Designing a nanobody against endoribonuclease YbeY from the Parcubacteria group

Target sequence: MIGVNNFTRSKVNSVEMKRQILKILKILKITKYHYLDVVFVTPKKISELHKKYLDKSGPTTVISVESGKSFRVGNSSGLGEIYLCPAEIKKSGLPNEYFLIHAILHLVGFDHKTEKQASKMLAKEKEICANIGI

Starting nanobody, numbered sequentially like the target: QVQLQESGGGLVQAGGSLRLSCAASGTTLNIYGTGWYRQAPGKERELVAGIDINGRTNYADSVKSRFTISRDNAKNTVYLQMNSLKPEDTAVYYCAALILRPDSERYWGQGTQVTVSS

Predicted complex (target, then binder):
Amino acid sequence: MIGVNNFTRSKVNSVEMKRQILKILKILKITKYHYLDVVFVTPKKISELHKKYLDKSGPTTVISVESGKSFRVGNSSGLGEIYLCPAEIKKSGLPNEYFLIHAILHLVGFDHKTEKQASKMLAKEKEICANIGI
Amino acid sequence: QVQLQESGGGLVQAGGSLRLSCAASGTTLNIYGTGWYRQAPGKERELVAGIDINGRTNYADSVKSRFTISRDNAKNTVYLQMNSLKPEDTAVYYCAALILRPDSERYWGQGTQVTVSS
Repeated sequence: MIGVNNFTRSKVNSVEMKRQILKILKILKITKYHYLDVVFVTPKKISELHKKYLDKSGPTTVISVESGKSFRVGNSSGLGEIYLCPAEIKKSGLPNEYFLIHAILHLVGFDHKTEKQASKMLAKEKEICANIGI
Repeated sequence: QVQLQESGGGLVQAGGSLRLSCAASGTTLNIYGTGWYRQAPGKERELVAGIDINGRTNYADSVKSRFTISRDNAKNTVYLQMNSLKPEDTAVYYCAALILRPDSERYWGQGTQVTVSS
């Protein structure tokens, strides 16, 4: 179950983004049912989330929030939430998809705290970008 | 932390060329894009050209076909070749690197002045 919600004035093709997310998850071999929410937010809103989740001030391009450790009663599970700020992303000159891919990889357990981890994550990001045509 | 050093600015006649360099040092892991920005007096800083981690480039319409961004990964250096310079290209040029972690951060160089005389 993939949600894409836009609370900004920026144009977002949610149908295409859902299709891209499903491709990314398939490449990552995530085939069980999952829920993931991708939310486009304003600089004001992402600044609030930035302080709430990372204890940092000011806006940023992306925030990923893992699902809690609670394994819900029943069979549902989720990757978490991804917040994207189109206004901040526009300043970078990079497409939304780069930030989306990066956030998804963090939610599934990739990291970049060491050079070895960073090299593995980078290789996976490049593979995904190539497969979805970005 | 990453540090960026620009070089190559200066005074040039209209129609001339300059090549800017942006050398990155320190921790260069997780650089997902490097861009050149410019700021003329009294104006907002604007993106001029960018190159992403996959080598894909983008340009502002005002510089398309005249400017070329490139990267030498062995030297951790990004270049901006500026051809057919116009007086309206006069600005301080800044290099910036975008680093992605769970959030993003942009690191800026000190800037280099480009002045195009008529």

All structures here are computer models, and every effect on binding is predicted from them rather than measured.

1. In the starting design, the first running best, CDR3 residue Leu100 rests against the target's Phe99 and His102. What does L100V do to the predicted strength of the complex? Result: It weakens it, and the mutant is set aside. No reliable binding pose emerges, but valine is a carbon shorter and may fall short of these rings.

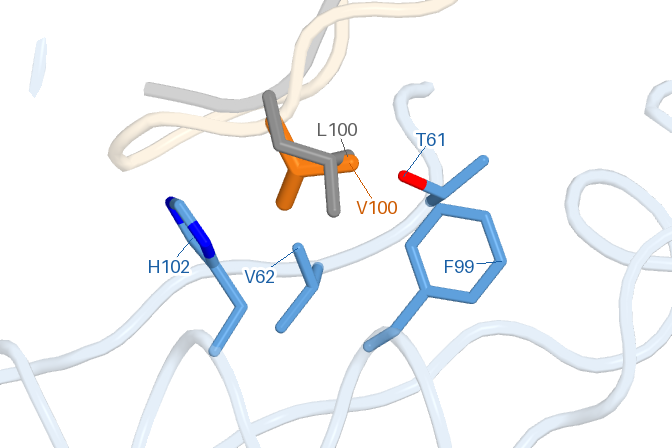
L100V near target Thr61, Val62, Phe99 and His102, with the old side chain gray, the new one orange and target residues blue. Each close-up shows one of several predicted models, with close polar atoms joined by dashes; the text follows the consensus of the predictions, so the two can differ.

2. In CDR2, Ile53 touches the target's Leu122 and Asn54 hydrogen-bonds to its Tyr98, while Leu98 in CDR3 meets target Phe99. If I53D, N54K and L98F went into the binder, would the modelled complex be more or less stable? Result: Less stable, so all three are dropped. The mutant cannot be placed with confidence. Charges beside a largely nonpolar patch may be costly, though no single mutation can be blamed.

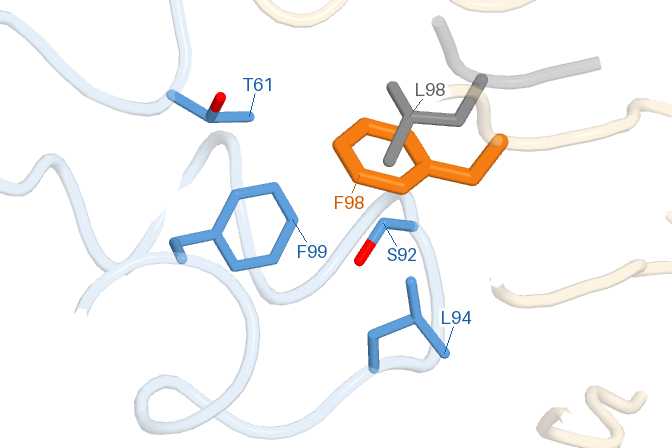
L98F with target Thr61, Ser92, Leu94 and Phe99.

3. In CDR1, Leu29 lies against target Glu115 and Ala118, and Tyr32 packs and hydrogen-bonds with target His102 and Glu125. Arg106 in CDR3 only grazes the target's Glu88, Lys91 and Ser92. Compared with the running best, does the L29R, Y32F, R106K version have improved predicted binding? Result: No, it declines, and the starting design stays. The pose is uncertain. Phenylalanine lacks tyrosine's hydrogen-bonding hydroxyl and arginine adds charge at a packing position, but their effects cannot be separated.

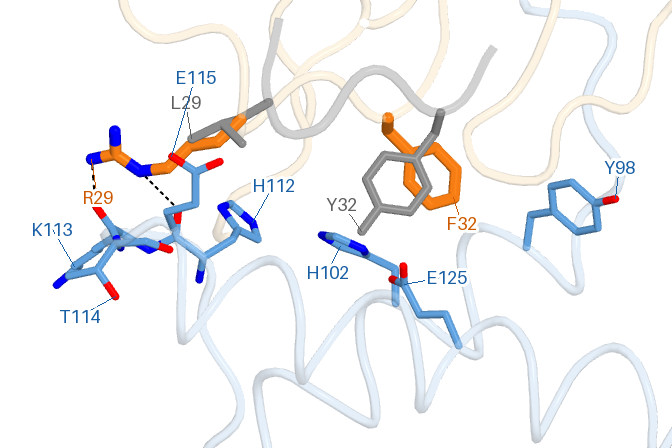
Y32F and L29R among target Tyr98, His102, His112, Glu115 and Glu125.

4. The binder's Tyr32 bonds to target His102 and Glu125, its Ile53 touches Leu122, and its Asn54 bonds to Tyr98. What happens to predicted binding in the Y32L, I53F, N54L mutant? Result: It goes up sharply, making this the running best. On the target, Leu94, Tyr98 and Phe99 now meet binder Leu32; Tyr98, Leu122, Glu125 and Lys126 meet Phe53; and Tyr98, Lys126 and Cys129 meet binder Leu54. Binder Leu100 also gains packing on Val62 and a backbone hydrogen bond to His102. Wider nonpolar coverage around Tyr98 probably outweighs the lost hydrogen bonds, with the credit belonging to the set.

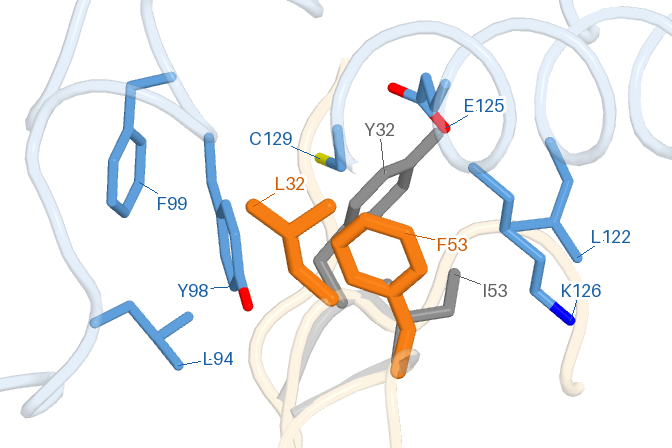
Y32L and I53F with target Leu94, Tyr98, Phe99, Leu122, Glu125, Lys126 and Cys129.

5. Ser104 in CDR3 nestles against the target loop at Thr60 and Thr61, hydrogen-bonding to both. What does S104W do to the predicted strength of the complex? Result: It weakens it greatly and is discarded. No dependable pose is found. Tryptophan is probably too bulky here and cannot reproduce the bonds of serine's hydroxyl.

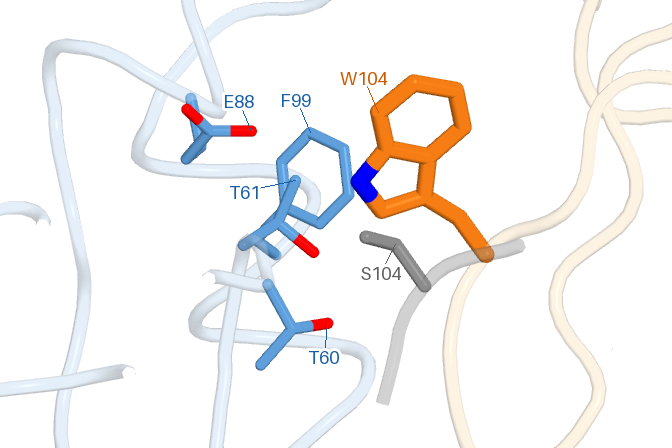
S104W beside target Thr60, Thr61, Glu88 and Phe99.

6. The binder's Leu54 sits against target Tyr98, Lys126 and Cys129. If L54G went into the binder, would the modelled complex be more or less stable? Result: Much less stable, so leucine stays. The mutant has no convincing pose. Glycine removes the whole side chain and may loosen CDR2, suggesting that this leucine's packing matters in its own right.

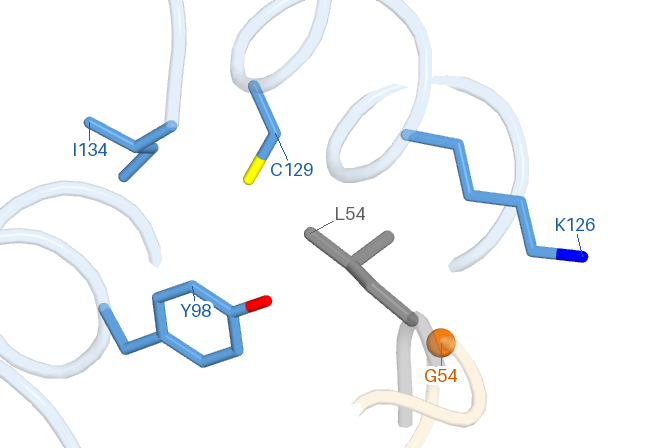
L54G near target Tyr98, Lys126, Cys129 and Ile134.

7. Pro102 in CDR3 hardly reaches the target's Val62, Ile63 and Ser64. Does the P102D version improve on the running best in predicted binding? Result: Yes, it improves, and P102D is carried forward. Asp102 touches the target's Leu54, though it also nears the like-charged Asp111. The backbone of binder Arg101 gains hydrogen bonds to target His106 and His112, while Leu100 loses its Val62 contact and its backbone bond to His102. Removing the rigid proline may let the loop settle better against the histidines.

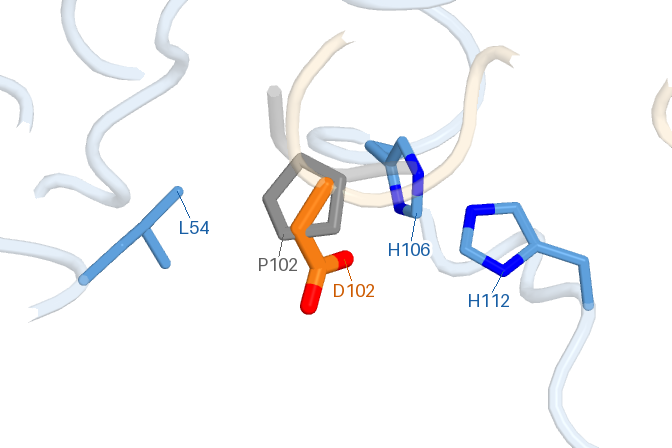
P102D with target Leu54, His106 and His112.

8. Arg56 in CDR2 packs on target Ile134 and bonds to its backbone. In CDR3, Leu100 touches target Phe99 and His102, and Glu105 forms a salt bridge with target Lys56. What happens to predicted binding in the R56F, L100S, E105Q mutant? Result: It falls steeply, and none is kept. The pose is unresolved. The mutations strip away a hydrogen-bond donor, a nonpolar side chain and a paired charge, and any of these losses could contribute.

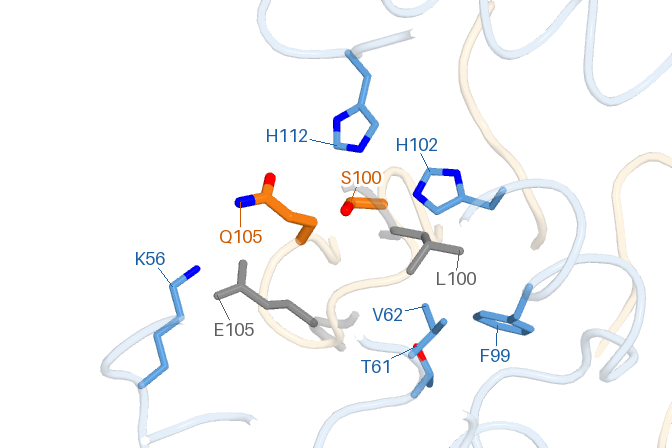
L100S and E105Q among target Lys56, Thr61, Val62, Phe99, His102 and His112.

9. The binder's Phe53 spans target Tyr98, Leu122, Glu125 and Lys126. What does F53L do to the predicted strength of the complex? Result: It weakens it greatly, so phenylalanine remains. Although no trustworthy pose is available, the loss suggests that nonpolar character is not enough and that the broad, flat ring is needed.

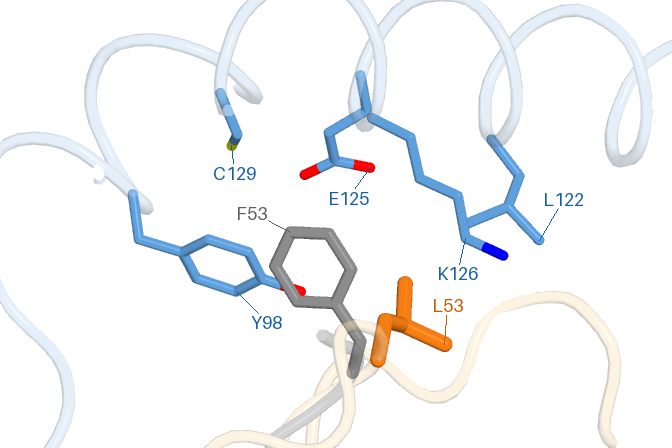
F53L with target Tyr98, Leu122, Glu125, Lys126 and Cys129.

10. The binder's Asp102 touches the target's Leu54 and lies near its Asp111. If D102E went into the binder, would the modelled complex be more or less stable? Result: About equally stable, and aspartate is retained. Glutamate stays near Asp111 but gives up the Leu54 contact. That contact therefore seems dispensable, consistent with the earlier gain coming from the removal of proline.

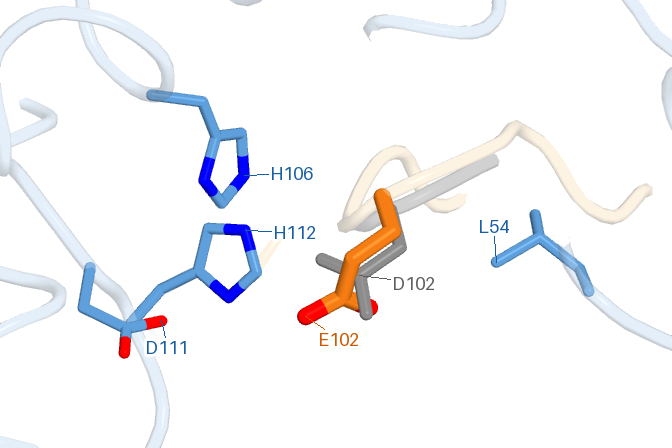
D102E near target Leu54, His106, Asp111 and His112.

11. The binder's Ser104 is hydrogen-bonded to target Thr60 and Thr61 through both side chain and backbone. Does the S104E version bind better than the running best in the prediction? Result: No, binding declines sharply, and serine stays. Glutamate keeps the backbone bond to Thr60 and the packing on Thr61 but loses the other bonds. Binder Leu32 leaves target Leu94 and Phe99, and the salt bridge from Glu105 to target Lys56 breaks, although Leu100 regains its Val62 contact and backbone bond to His102. As with tryptophan, a larger side chain seems not to fit.

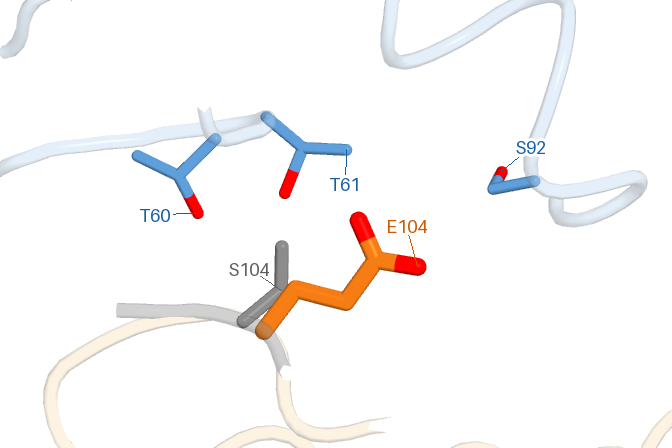
S104E beside target Thr60, Thr61 and Ser92.

12. Arg106 in CDR3 makes only glancing contact with target Glu88, Lys91 and Ser92. What happens to predicted binding in the R106W mutant? Result: It goes up, and this mutant becomes the running best. Trp106 packs on Lys91 and Ser92, and binder Leu100 reaches target Val62 again. The indole probably offers this helix a broad surface, and removing a positive charge near Lys91 may also help.

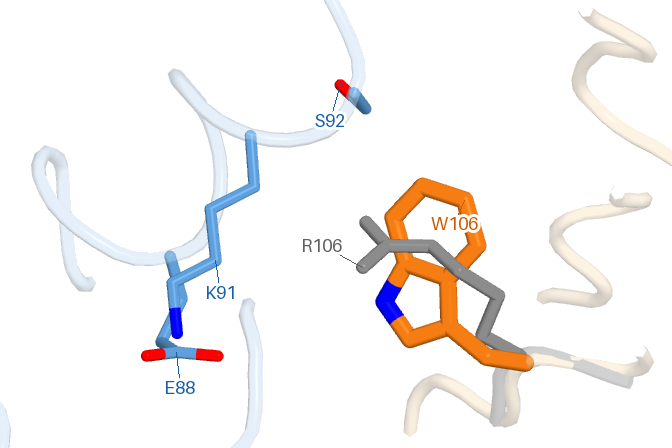
R106W with target Glu88, Lys91 and Ser92.

13. The binder's Phe53 covers Tyr98, Leu122, Glu125 and Lys126 on the target's helices. What does F53I, which restores the starting residue, do to the predicted strength of the complex? Result: It weakens it greatly and is rejected. Isoleucine reaches only Tyr98 and Leu122. Binder Asp52 loses its hold on Tyr98, and Leu32 its contact with target Leu94. New backbone bonds from binder Leu100 to His112 and from Asp102 to Ser64 do not compensate. As with leucine, a smaller side chain apparently leaves the patch underfilled.

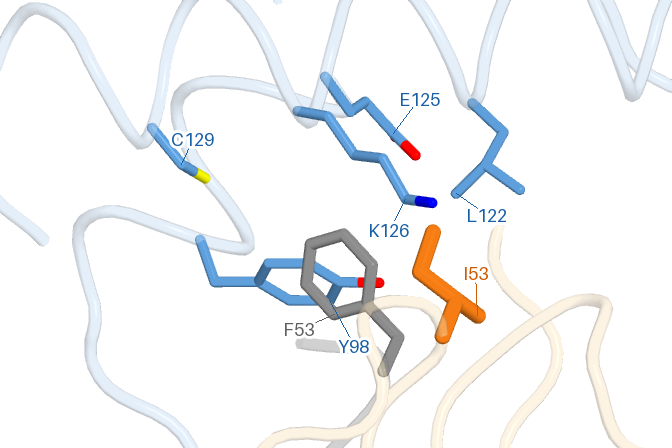
F53I with target Tyr98, Leu122, Glu125, Lys126 and Cys129.

14. Arg101 in CDR3 lies on target His112, and its backbone hydrogen-bonds to His102, His106 and His112. If R101K went into the binder, would the modelled complex be more or less stable? Result: About equally stable, so arginine is left in place. Lysine preserves all these contacts, presumably because the bonds come from the backbone and either long side chain can rest on His112.

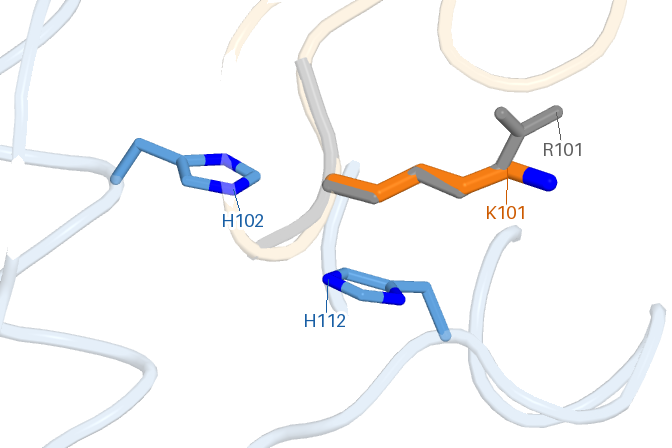
R101K next to target His102 and His112.

15. Asp52 in CDR2 packs against target Tyr98 and hydrogen-bonds to it. Compared with the running best, is the D52E version predicted to bind better? Result: No, binding declines steeply, and aspartate stays. Glutamate keeps both interactions and even adds a contact with target Leu94, so the contacts do not explain the loss. The longer side chain may be strained in this space.

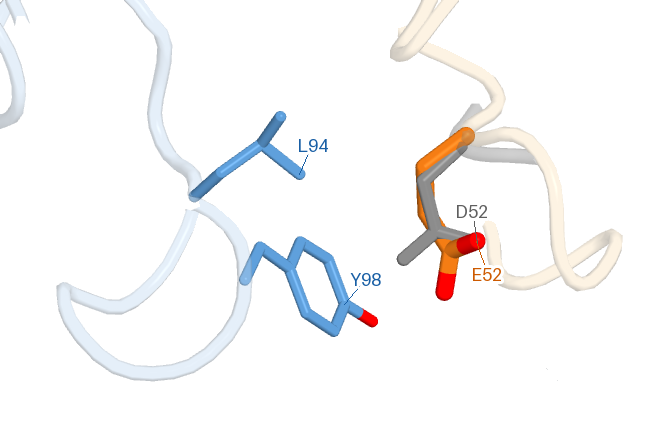
D52E with target Leu94 and Tyr98.

16. The binder's Leu100 now packs against target Val62, Phe99 and His102. What happens to predicted binding in the L100I mutant? Result: It stays about level, and leucine is kept. Isoleucine touches the same residues, suggesting that a different branching pattern is tolerated when the size is unchanged.

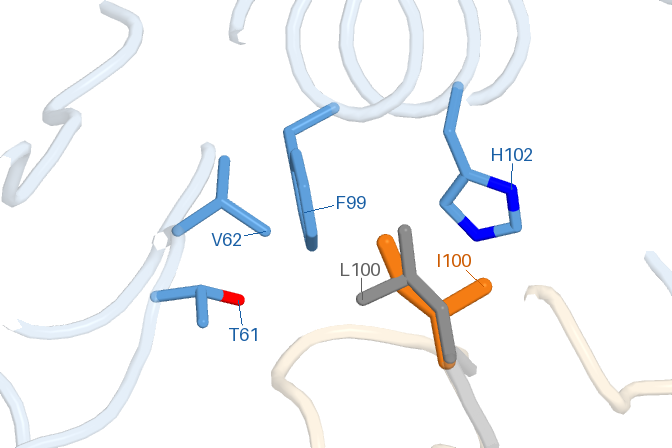
L100I among target Thr61, Val62, Phe99 and His102.

17. With binder Leu100 still against target Val62, Phe99 and His102, what does L100V do to the predicted strength of the current complex? Result: It weakens it, as it did in the starting design, and is dropped. Valine keeps Phe99 and His102 and gains backbone bonds to His102 and His112, but misses Val62. Binder Leu32 also loses its packing on target Tyr98, Arg56 its packing on Ile134, and Arg101 its bond to His106. The shorter side chain probably underfills the site and shifts the binder.

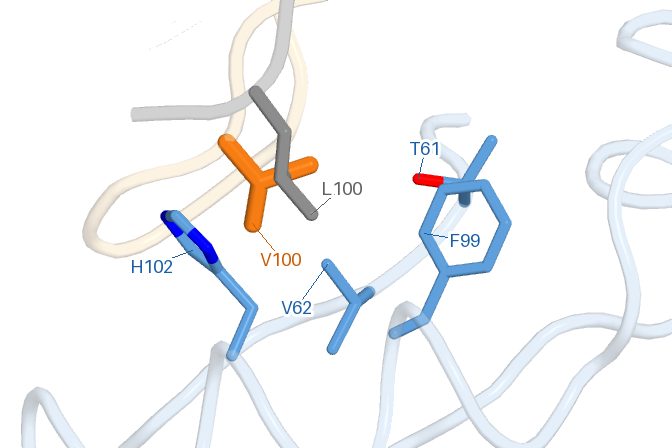
L100V among target Thr61, Val62, Phe99 and His102.

The best design overall is mutant 12, which carries Y32L, I53F, N54L, P102D and R106W. It has a confidently modelled interface and is predicted to bind far better than the starting nanobody.

Final sequence: QVQLQESGGGLVQAGGSLRLSCAASGTTLNILGTGWYRQAPGKERELVAGIDFLGRTNYADSVKSRFTISRDNAKNTVYLQMNSLKPEDTAVYYCAALILRDDSEWYWGQGTQVTVSS

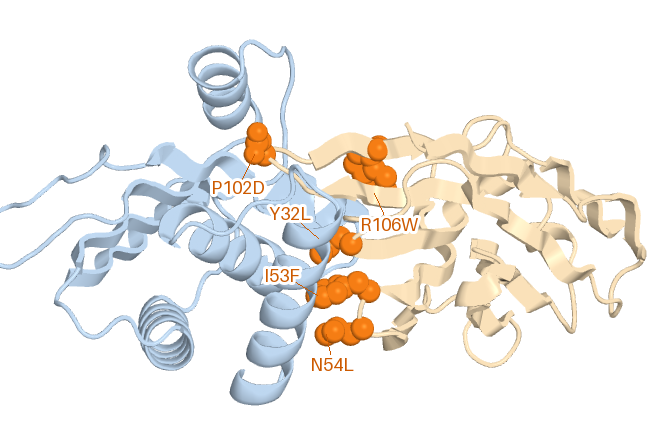
The whole final complex, with the target pale blue, the binder pale orange and side chains that differ from the start as orange spheres.

Against this target, the predictions favor nonpolar coverage of the helical surface around Tyr98: phenylalanine at binder position 53, leucine at 54 and a short aspartate at 52 bonded to the tyrosine. Leucine at 32 fits this pattern but was never tested alone. In CDR3, they favor leucine or isoleucine at 100 against target Val62, Phe99 and His102, and arginine or lysine at 101 with its backbone bonded to the target's histidines. Either acidic residue is preferred to proline at 102, a small serine at 104 suits target Thr60 and Thr61, and tryptophan at 106 covers target Lys91 and Ser92.

The predictions argue against shrinking binder residues 53, 54 or 100, lengthening Asp52, or putting a large side chain at 104. Added contacts alone do not guarantee stronger predicted binding, and even a one-carbon change can be costly.